# Designing a minibinder against a Desulfocapsaceae GntR-type protein

The target is an HTH GntR-type domain-containing protein from Desulfocapsaceae.

Target sequence: MDCMVTKEKKMPSEDLAYAGILKLIYERKFSPGDFLQEEYLSHILGMSRTPINRALSKMNIEGLLERKKKKGCFIPVVTLRDGRKLFTLRAMIEGQVAWEAAQSCTSPLMDRLCEINRQDQKALKDRDDGRYYMANRDFHFLLAESANNRYLERVSKQLFHQASIYIFFYDSFYTSTKKSAIYTPEQHEVILQCIKDRNADAARVAMEEHIIHTMKMFGSVD

Starting binder sequence: MRRRRREEREKEREMEELERDWDEALELRRRSGGGVGEFFREFVEYANVFFQRLRELLEKAGGISLRTWRALIQILRRRIRELIDELRES

A model of the two together, with the target as the first chain:
């Protein structure tokens, strides 16, 4: 396909499709195991199949969705036991992100991280699940960028996307009225304070605890 | 220099206070026959790891500011105090 010919094909329609599909997922219009049929999404989102197909492919590459040959993209079927494995690895990787960010994060990036954390606080107060997810993602992604290590950034972002299924379907924030059990902006503030102090080891510990605490909020598991 | 040594002593005192609270929680659990719920068991497993990590942070050269130290230990302090309260009520 030759996309160099027309700049109009650079339209944000793929981004709109991505946002629309993501919204349907975190609103639980789909369940784990459901296939995200392009024709259905085209109909309900009022978009052609091309941007939808591109958004689904992007979600698959990122690790948010899985793909079955001849059937398309689907929401992964996951277990809480496998979630513990994923979050243990995520804690190790994102702990290293925080360690390196404590050495490389610039003042402009710190200001942006603080603003994202304020947006996260507002989303929790407003009970805005979508804005909460987006602010939480933006915090972890910008922190990964501030570590100035493209390999670490890529792996950490992929793990975050895979973890999002657990957040959407197993996190007590989305399934419970107990708001006091979710203190993500407060834990983010501890991480940022460690980075402001340039204490890499403390930043690692703070991030690891934050990820492990998030895992524990998924409820009882045997 | 004097300020730095005073802050190091204060961090050590706060660490020792946290360890004493932990010992109290373990003793209260022992008195209850060790029958507290699954939440306590999970917390014990994580608390031991975090105590080790906190001790390592105190021992490293370069240190950690008192303000950042307090923010970091608040995670365990809050959880241990909640656990003690639950064990006393049961």
């Amino acid at each position: 396909m030759d996309c160099m010919v027309t700049k109009e094909k650079k339209m944000p329609s793929e981004d709109l499709a991505y946002a629309g599909i993501l919204k349907l997922i975190y609103e639980r219009k789909f369940s784990p195991g459901d296939f995200l049929q392009e024709e259905y999404l085209s109909h309900i989102l009022g978009m052609s199949r091309t941007p939808i197909n591109r958004a689904l492919s992007k979600m698959n590459i990122e690790g948010l969705l899985e793909r079955k040959k001849k059937k398309g993209c689907f929401i992964p079927v996951v277990t809480l036991r496998d979630g513990r494995k994923l979050f243990t690895l995520r804690a190790m990787i994102e702990g290293q992100v925080a360690w390196e960010a404590a050495q490389s994060c610039t003042s402009p990036l710190m200001d942006r991280l603080c603003e994202i954390n304020r947006q996260d606080q507002k989303a929790l107060k407003d009970r805005d699940d979508g804005r909460y997810y987006m602010a939480n993602r933006d915090f972890h992604f910008l922190l990964a960028e501030s570590a100035n290590n493209r390999y670490l950034e890529r792996v950490s972002k992929q793990l975050f996307h895979q973890a999002s299924i657990y957040i959407f379907f197993y996190d007590s924030f989305y399934t419970s009225t107990k708001k006091s059990a979710i203190y993500t902006p407060e834990q983010h503030e501890v991480i940022l304070q460690c980075i402001k102090d340039r204490n890499a080891d403390a930043a690692r510990v703070a991030m690891e605890e934050h990820i492990i605490h998030t895992m524990k909020m998924f409820g009882s598991v045997d | 220099m004097r300020r730095r040594r005073r802050e190091e002593r204060e961090k050590e005192r706060e660490m020792e206070e946290l360890e004493r609270d932990w010992d109290e929680a373990l003793e209260l659990r022992r008195r209850s026959g060790g029958g507290v719920g699954e939440f306590f068991r999970e917390f014990v497993e994580y608390a031991n790891v975090f105590f080790q990590r906190l001790r390592e942070l105190l021992e490293k050269a370069g240190g950690i500011s008192l303000r950042t130290w307090r923010a970091l230990i608040q995670i365990l302090r809050r959880r241990i105090r909640e656990l003690i309260d639950e064990l006393r009520e049961s």

All structures and outcomes here come from a structural model, so they are plausible predictions that have not been verified by measurement.

1. The first variant made three replacements in the starting binder, the initial parent sequence: E38→Y, R53→Y and T68→I. E38 had no steady partner, R53 lay against the target's V205 and formed a salt bridge with E208, and T68 touched Q193 and C194 while hydrogen-bonding to D197. Predicted binding was far weaker, and the model could not place the binder reliably. Losing either polar link might explain this, but no single replacement could be blamed.

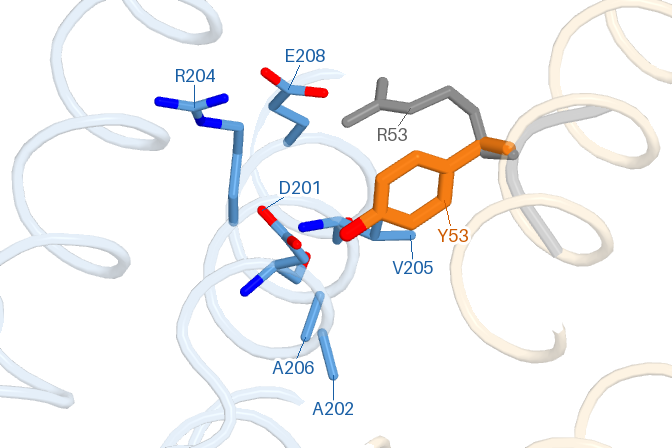
R53→Y overlaid on the parent's pose near V205 and E208, with the old side chain gray, the new one orange and target residues blue. The close-ups each come from a single predicted structure, whose polar contacts are dashed; the discussion ignores those that don't recur across predictions.

2. F39→H replaced a phenylalanine in the binder's second helix that made no lasting target contact. The result was a predicted gain, and this variant became the parent sequence. H39 only grazed the target's K216, while the binder's R67 settled against Q193, I75 reached Q187 and L72 left V205. These small adjustments offered no clear explanation.

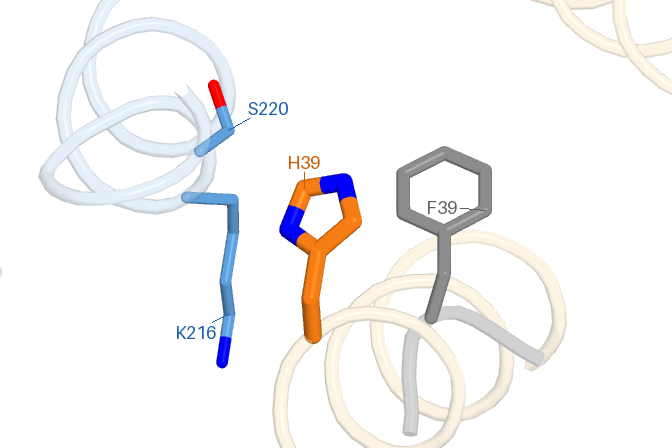
F39→H near the target's K216 and S220.

3. In the binder's third helix, L72 rested on the target's V190 and A206. L72→S was strongly disfavored by the calculation. No dependable binding position emerged, probably because a small, polar serine could not cover this hydrophobic patch.

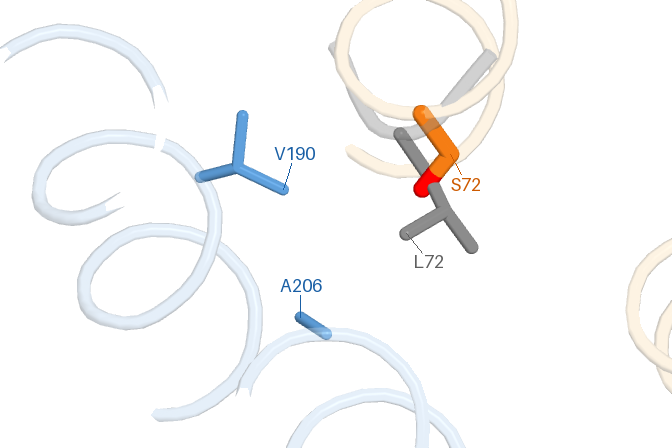
L72→S overlaid on the parent's pose, with the target's V190 and A206.

4. Farther along that helix, R79→A shortened an arginine that leaned on the target's Y183 and hydrogen-bonded to H213. A large predicted loss followed, with the binder's placement uncertain. Alanine presumably lacked the reach and polar tip that had helped hold this arrangement together.

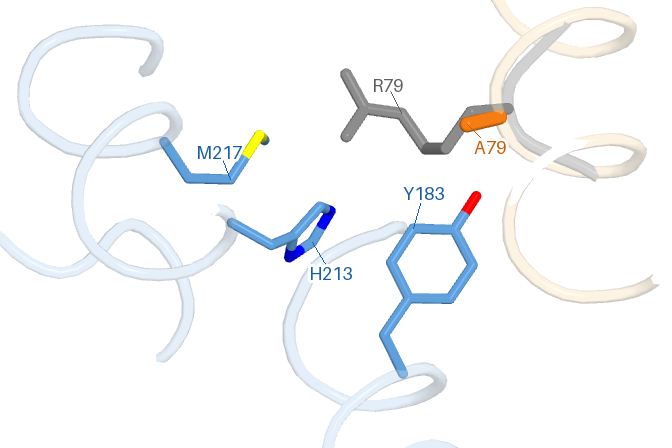
R79→A overlaid on the parent's pose, with the target's Y183, H213 and M217.

5. E86→W replaced a glutamate near the binder's C-terminus that formed a salt bridge with the target's K179. Predicted binding was about the same, and the parent sequence stayed. W86 found no regular partner, the binder shifted, and its E42 lost a salt bridge to the target's R84. Neither bridge appeared essential.

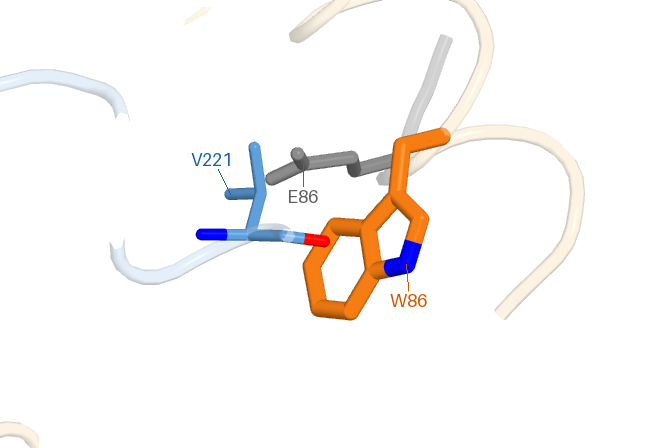
E86→W near the target's V221, with the old binder overlaid on the new pose.

6. R79→V put a branched hydrophobic residue in place of the binder arginine that met the target's Y183 and H213. This variant was a far poorer predicted binder and had no well-defined position on the target. Like alanine, valine is short and has no side-chain hydrogen bond to offer, which may have mattered in this parent sequence.

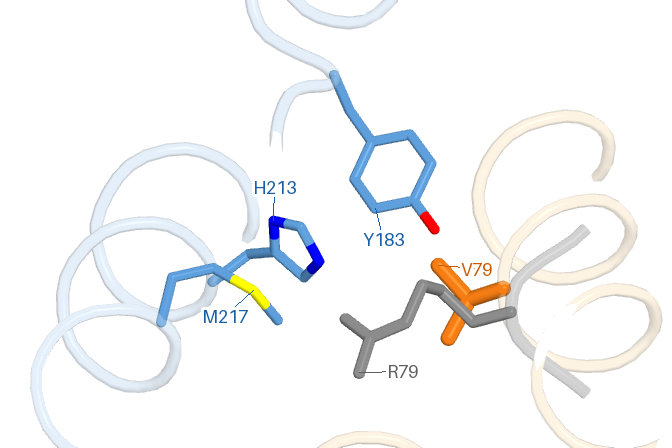
R79→V with the target's Y183, H213 and M217.

7. The binder's T68, early in the third helix, sat against the target's Q193 and C194 and hydrogen-bonded to D197. T68→H was predicted to weaken binding greatly, leaving no trustworthy model of the complex. Histidine can form hydrogen bonds, but its ring was probably too bulky for the space threonine occupied.

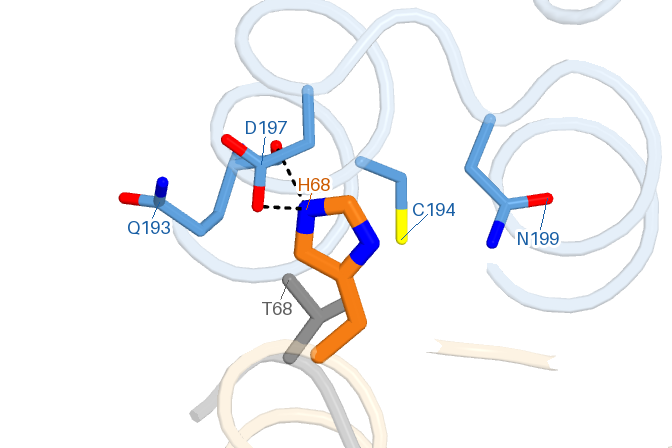
T68→H with the target's Q193, C194, D197 and N199.

8. R78→K exchanged one positive side chain for another where the binder touched the target's Y183 and E186, forming a salt bridge with the latter. The calculation showed no real preference, so arginine remained. Lysine kept the bridge and the Y183 contact despite packing less against E186, suggesting that either residue could supply the charge and reach.

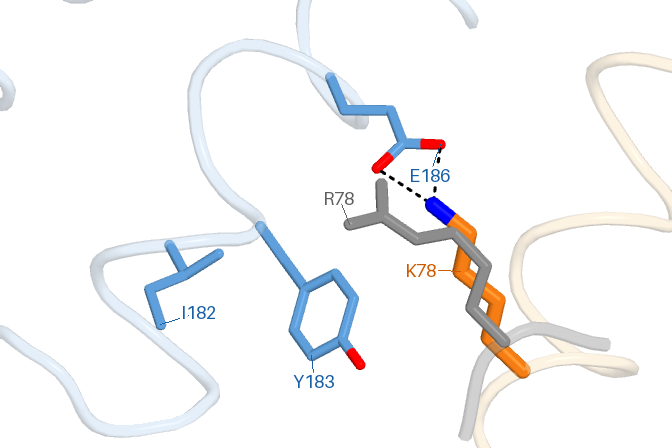
R78→K with the target's I182, Y183 and E186.

9. R67→F replaced a binder arginine that lay along the target's Q193. Predicted binding was weaker. Phenylalanine still touched Q193, but the binder's E38 now sat close to the target's D222, another negative charge. That repulsion may have contributed, although the local contacts did not explain the loss.

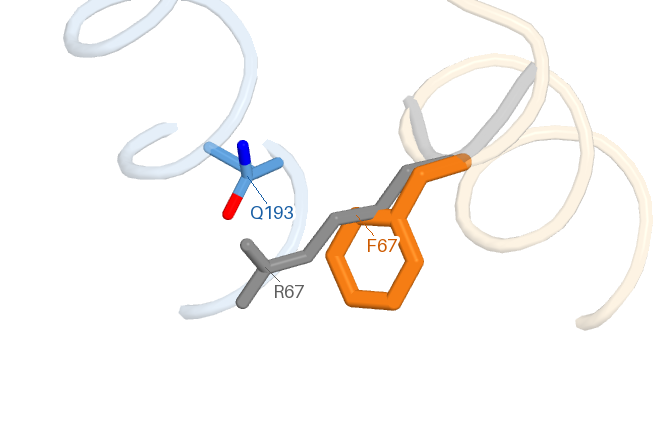
R67→F beside the target's Q193.

10. In the binder's second helix, F50 covered the target's V205 and E209. F50→R was favored by the calculation and joined H39 in the parent sequence. Arginine stayed against E209 and added a salt bridge to it, likely suiting this acidic surface better than an uncharged ring. The binder also shifted, bringing its F43 onto F218 and G219 and its R53 near the like-charged R204. Its E42, S65 and R67 lost their links to the target's R84, D197 and Q193, respectively.

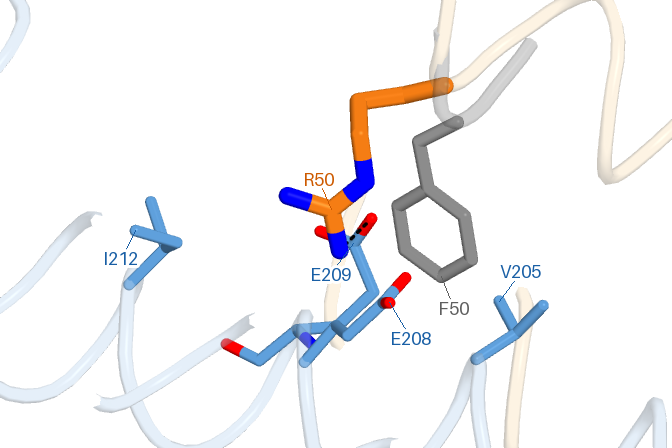
F50→R with the target's V205, E208, E209 and I212, the old binder overlaid on the new pose.

11. L72→W enlarged the binder leucine that now rested on the target's V205 and A206. It brought a large predicted loss, and the model found no convincing way to dock the binder. Together with the serine result, this suggested a hydrophobic site that needed filling but had little spare room.

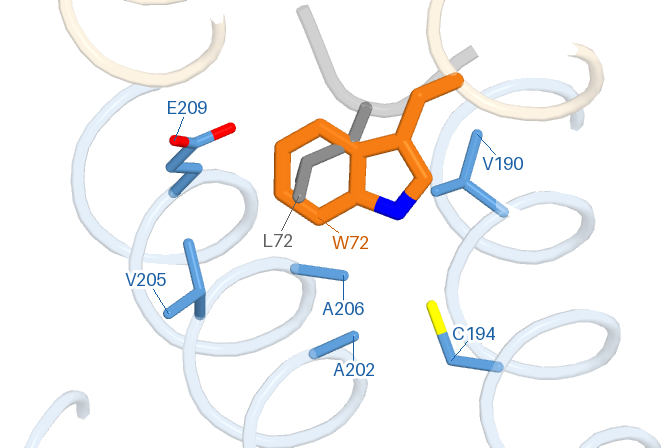
L72→W with the target's V190, C194, A202, V205, A206 and E209.

12. T68→S removed a methyl group from the binder threonine that hydrogen-bonded to the target's D197. The variant was a poorer predicted binder. Serine preserved the bond, although the binder's F43 slipped off G219. A hydroxyl alone was evidently not enough, and threonine's branched shape may have helped seat the helix.

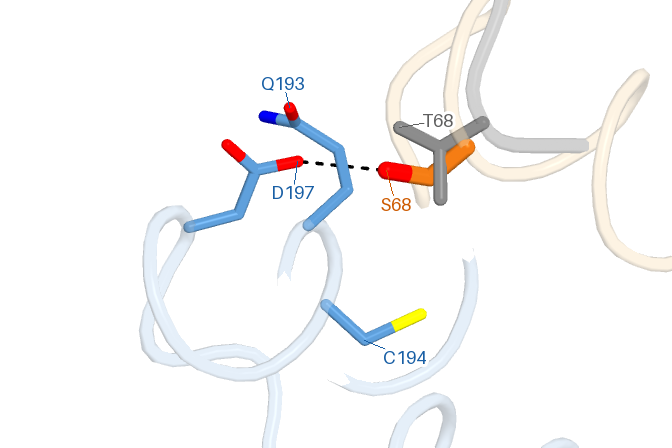
T68→S with the target's Q193, C194 and D197.

13. The next variant combined R2→S, L57→I and R79→A. The binder's R2 had no stable target contact, L57 lay over D201, A202 and V205, and R79 rested on H213. Together the replacements were predicted to weaken binding. S2 remained unengaged, I57 missed A202, and A79 merely brushed H213 and F218. The binder's T68, L72 and I75 picked up C194, A202 and A206, respectively, but F43 left F218 and G219. The cause could not be isolated, though the complex remained defined with A79 this time, so the need for arginine seemed to depend on context.

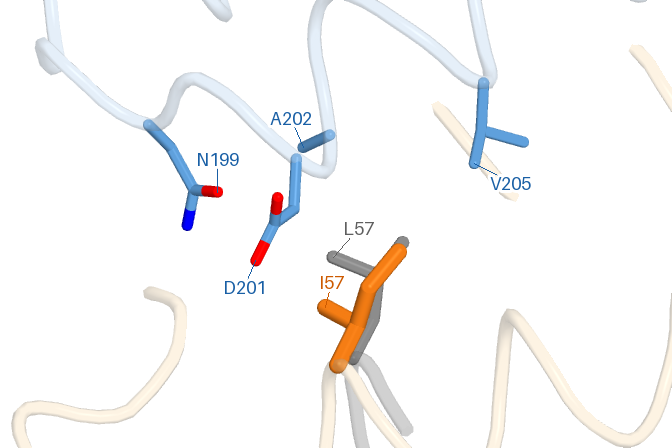
L57→I with the target's N199, D201, A202 and V205.

14. The binder's Y46, in the second helix, pressed against the target's I212 and F218. With Y46→L, predicted binding was much weaker and the binder's position became unreliable. Leucine is hydrophobic like those partners, so the site may have needed a flat ring or a polar group as well.

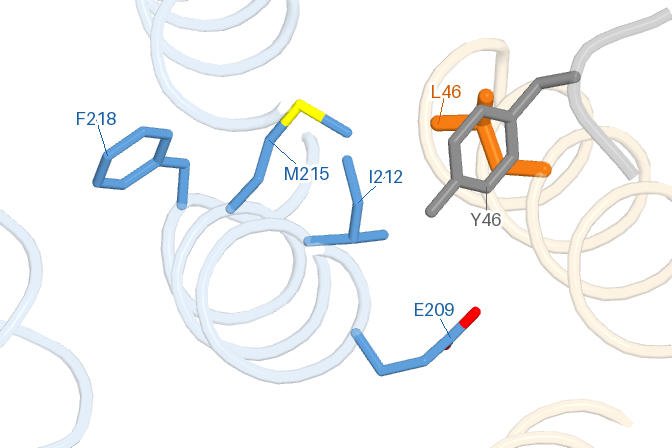
Y46→L with the target's E209, I212, M215 and F218.

15. E45→N, Y46→H and I75→M came together. The binder's E45 had no consistent partner, Y46 touched the target's I212 and F218, and I75 met Q187, V190 and E209. The combination gave a large predicted gain and became the parent sequence. N45 stayed free, while H46 kept I212 and both packed against and hydrogen-bonded to T88. The longer, flexible M75 retained isoleucine's partners and also reached A206 and H210. The binder's G37 and E38 gained backbone hydrogen bonds to D222, and H39 settled on R84, although F43 left F218 and G219 and R50 lost its bridge to E209. Fuller packing and new hydrogen bonds probably helped, but no replacement could be credited alone.

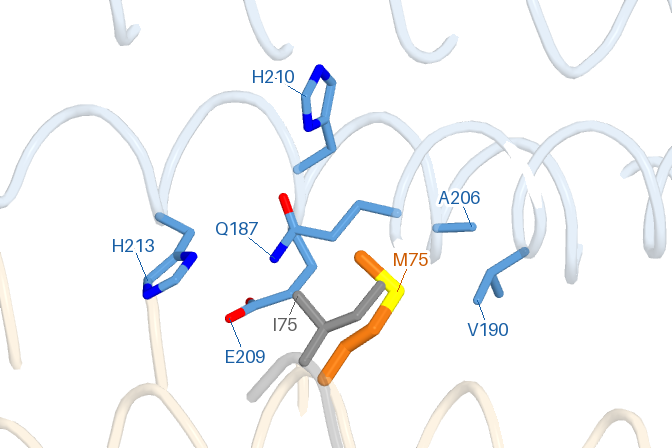
I75→M with the target's Q187, V190, A206, E209, H210 and H213.

16. L72→M replaced the binder leucine now nestled among the target's A202, V205 and A206. The calculation disfavored it. Methionine traded A206 for C194, while the binder's E38 and H39 lost hydrogen bonds to D222 and F43 left S220. Even a similarly sized hydrophobic residue apparently seated the binder less well than leucine.

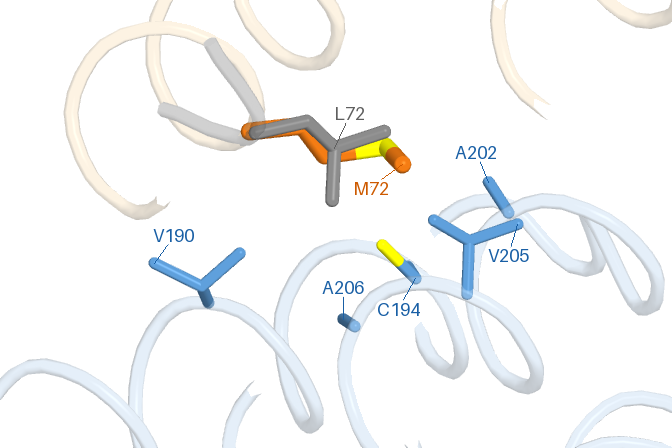
L72→M with the target's V190, C194, A202, V205 and A206.

17. A71→Y put a large ring where the binder's alanine touched the target's V190. This produced a predicted loss. Tyrosine kept V190 and added Q193, but the backbone hydrogen bonds from the binder's G37, E38 and H39 to D222 disappeared. The extra bulk may have nudged the binder enough to disturb that distant attachment.

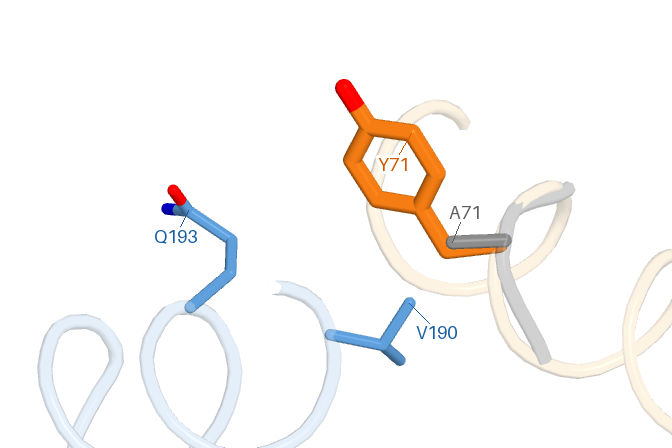
A71→Y with the target's V190 and Q193.

The best design was variant 15, carrying F39→H, E45→N, Y46→H, F50→R and I75→M. It was a far better predicted binder than the starting sequence, with a confidently modelled interface.

Final binder sequence: MRRRRREEREKEREMEELERDWDEALELRRRSGGGVGEHFREFVNHANVRFQRLRELLEKAGGISLRTWRALIQMLRRRIRELIDELRES

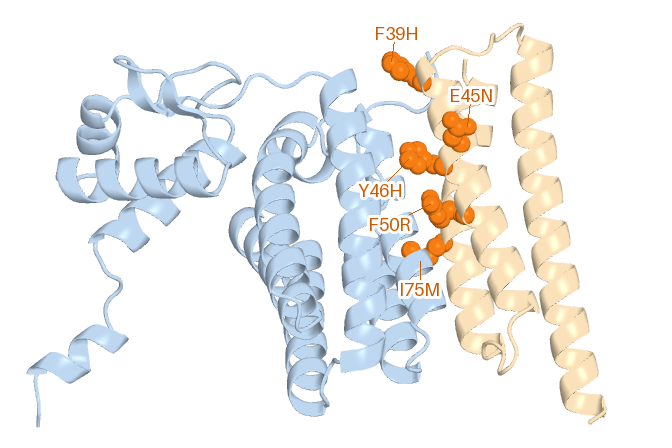
The final complex, with the target pale blue, the binder pale orange and side chains that differ from the start shown as orange spheres.

For this target, the predictions favor a closely fitted hydrophobic center. Binder position 72 prefers leucine against the target's A202, V205 and A206, with L57 nearby on D201 and A202. Position 71 prefers small alanine against V190, and position 68 prefers threonine for its shape and its hydrogen bond to D197. Methionine at 75 and histidine at 46 fit well, reaching the target's H210 and T88 respectively, though they were favored only as part of a combination.

Around that center, the calculations favor long, positive side chains facing the target's acids: R50 and R53 at E208, K60 at D201, R79 at E209, and arginine or lysine at 78 for E186. They also favor arginine over phenylalanine at 67, and an arrangement in which binder residues 37 to 39 hydrogen-bond to the target's D222. They argue against bulky rings at 68, 71 or 72, serine at 68 or 72, methionine at 72, leucine at 46 and short side chains at 79.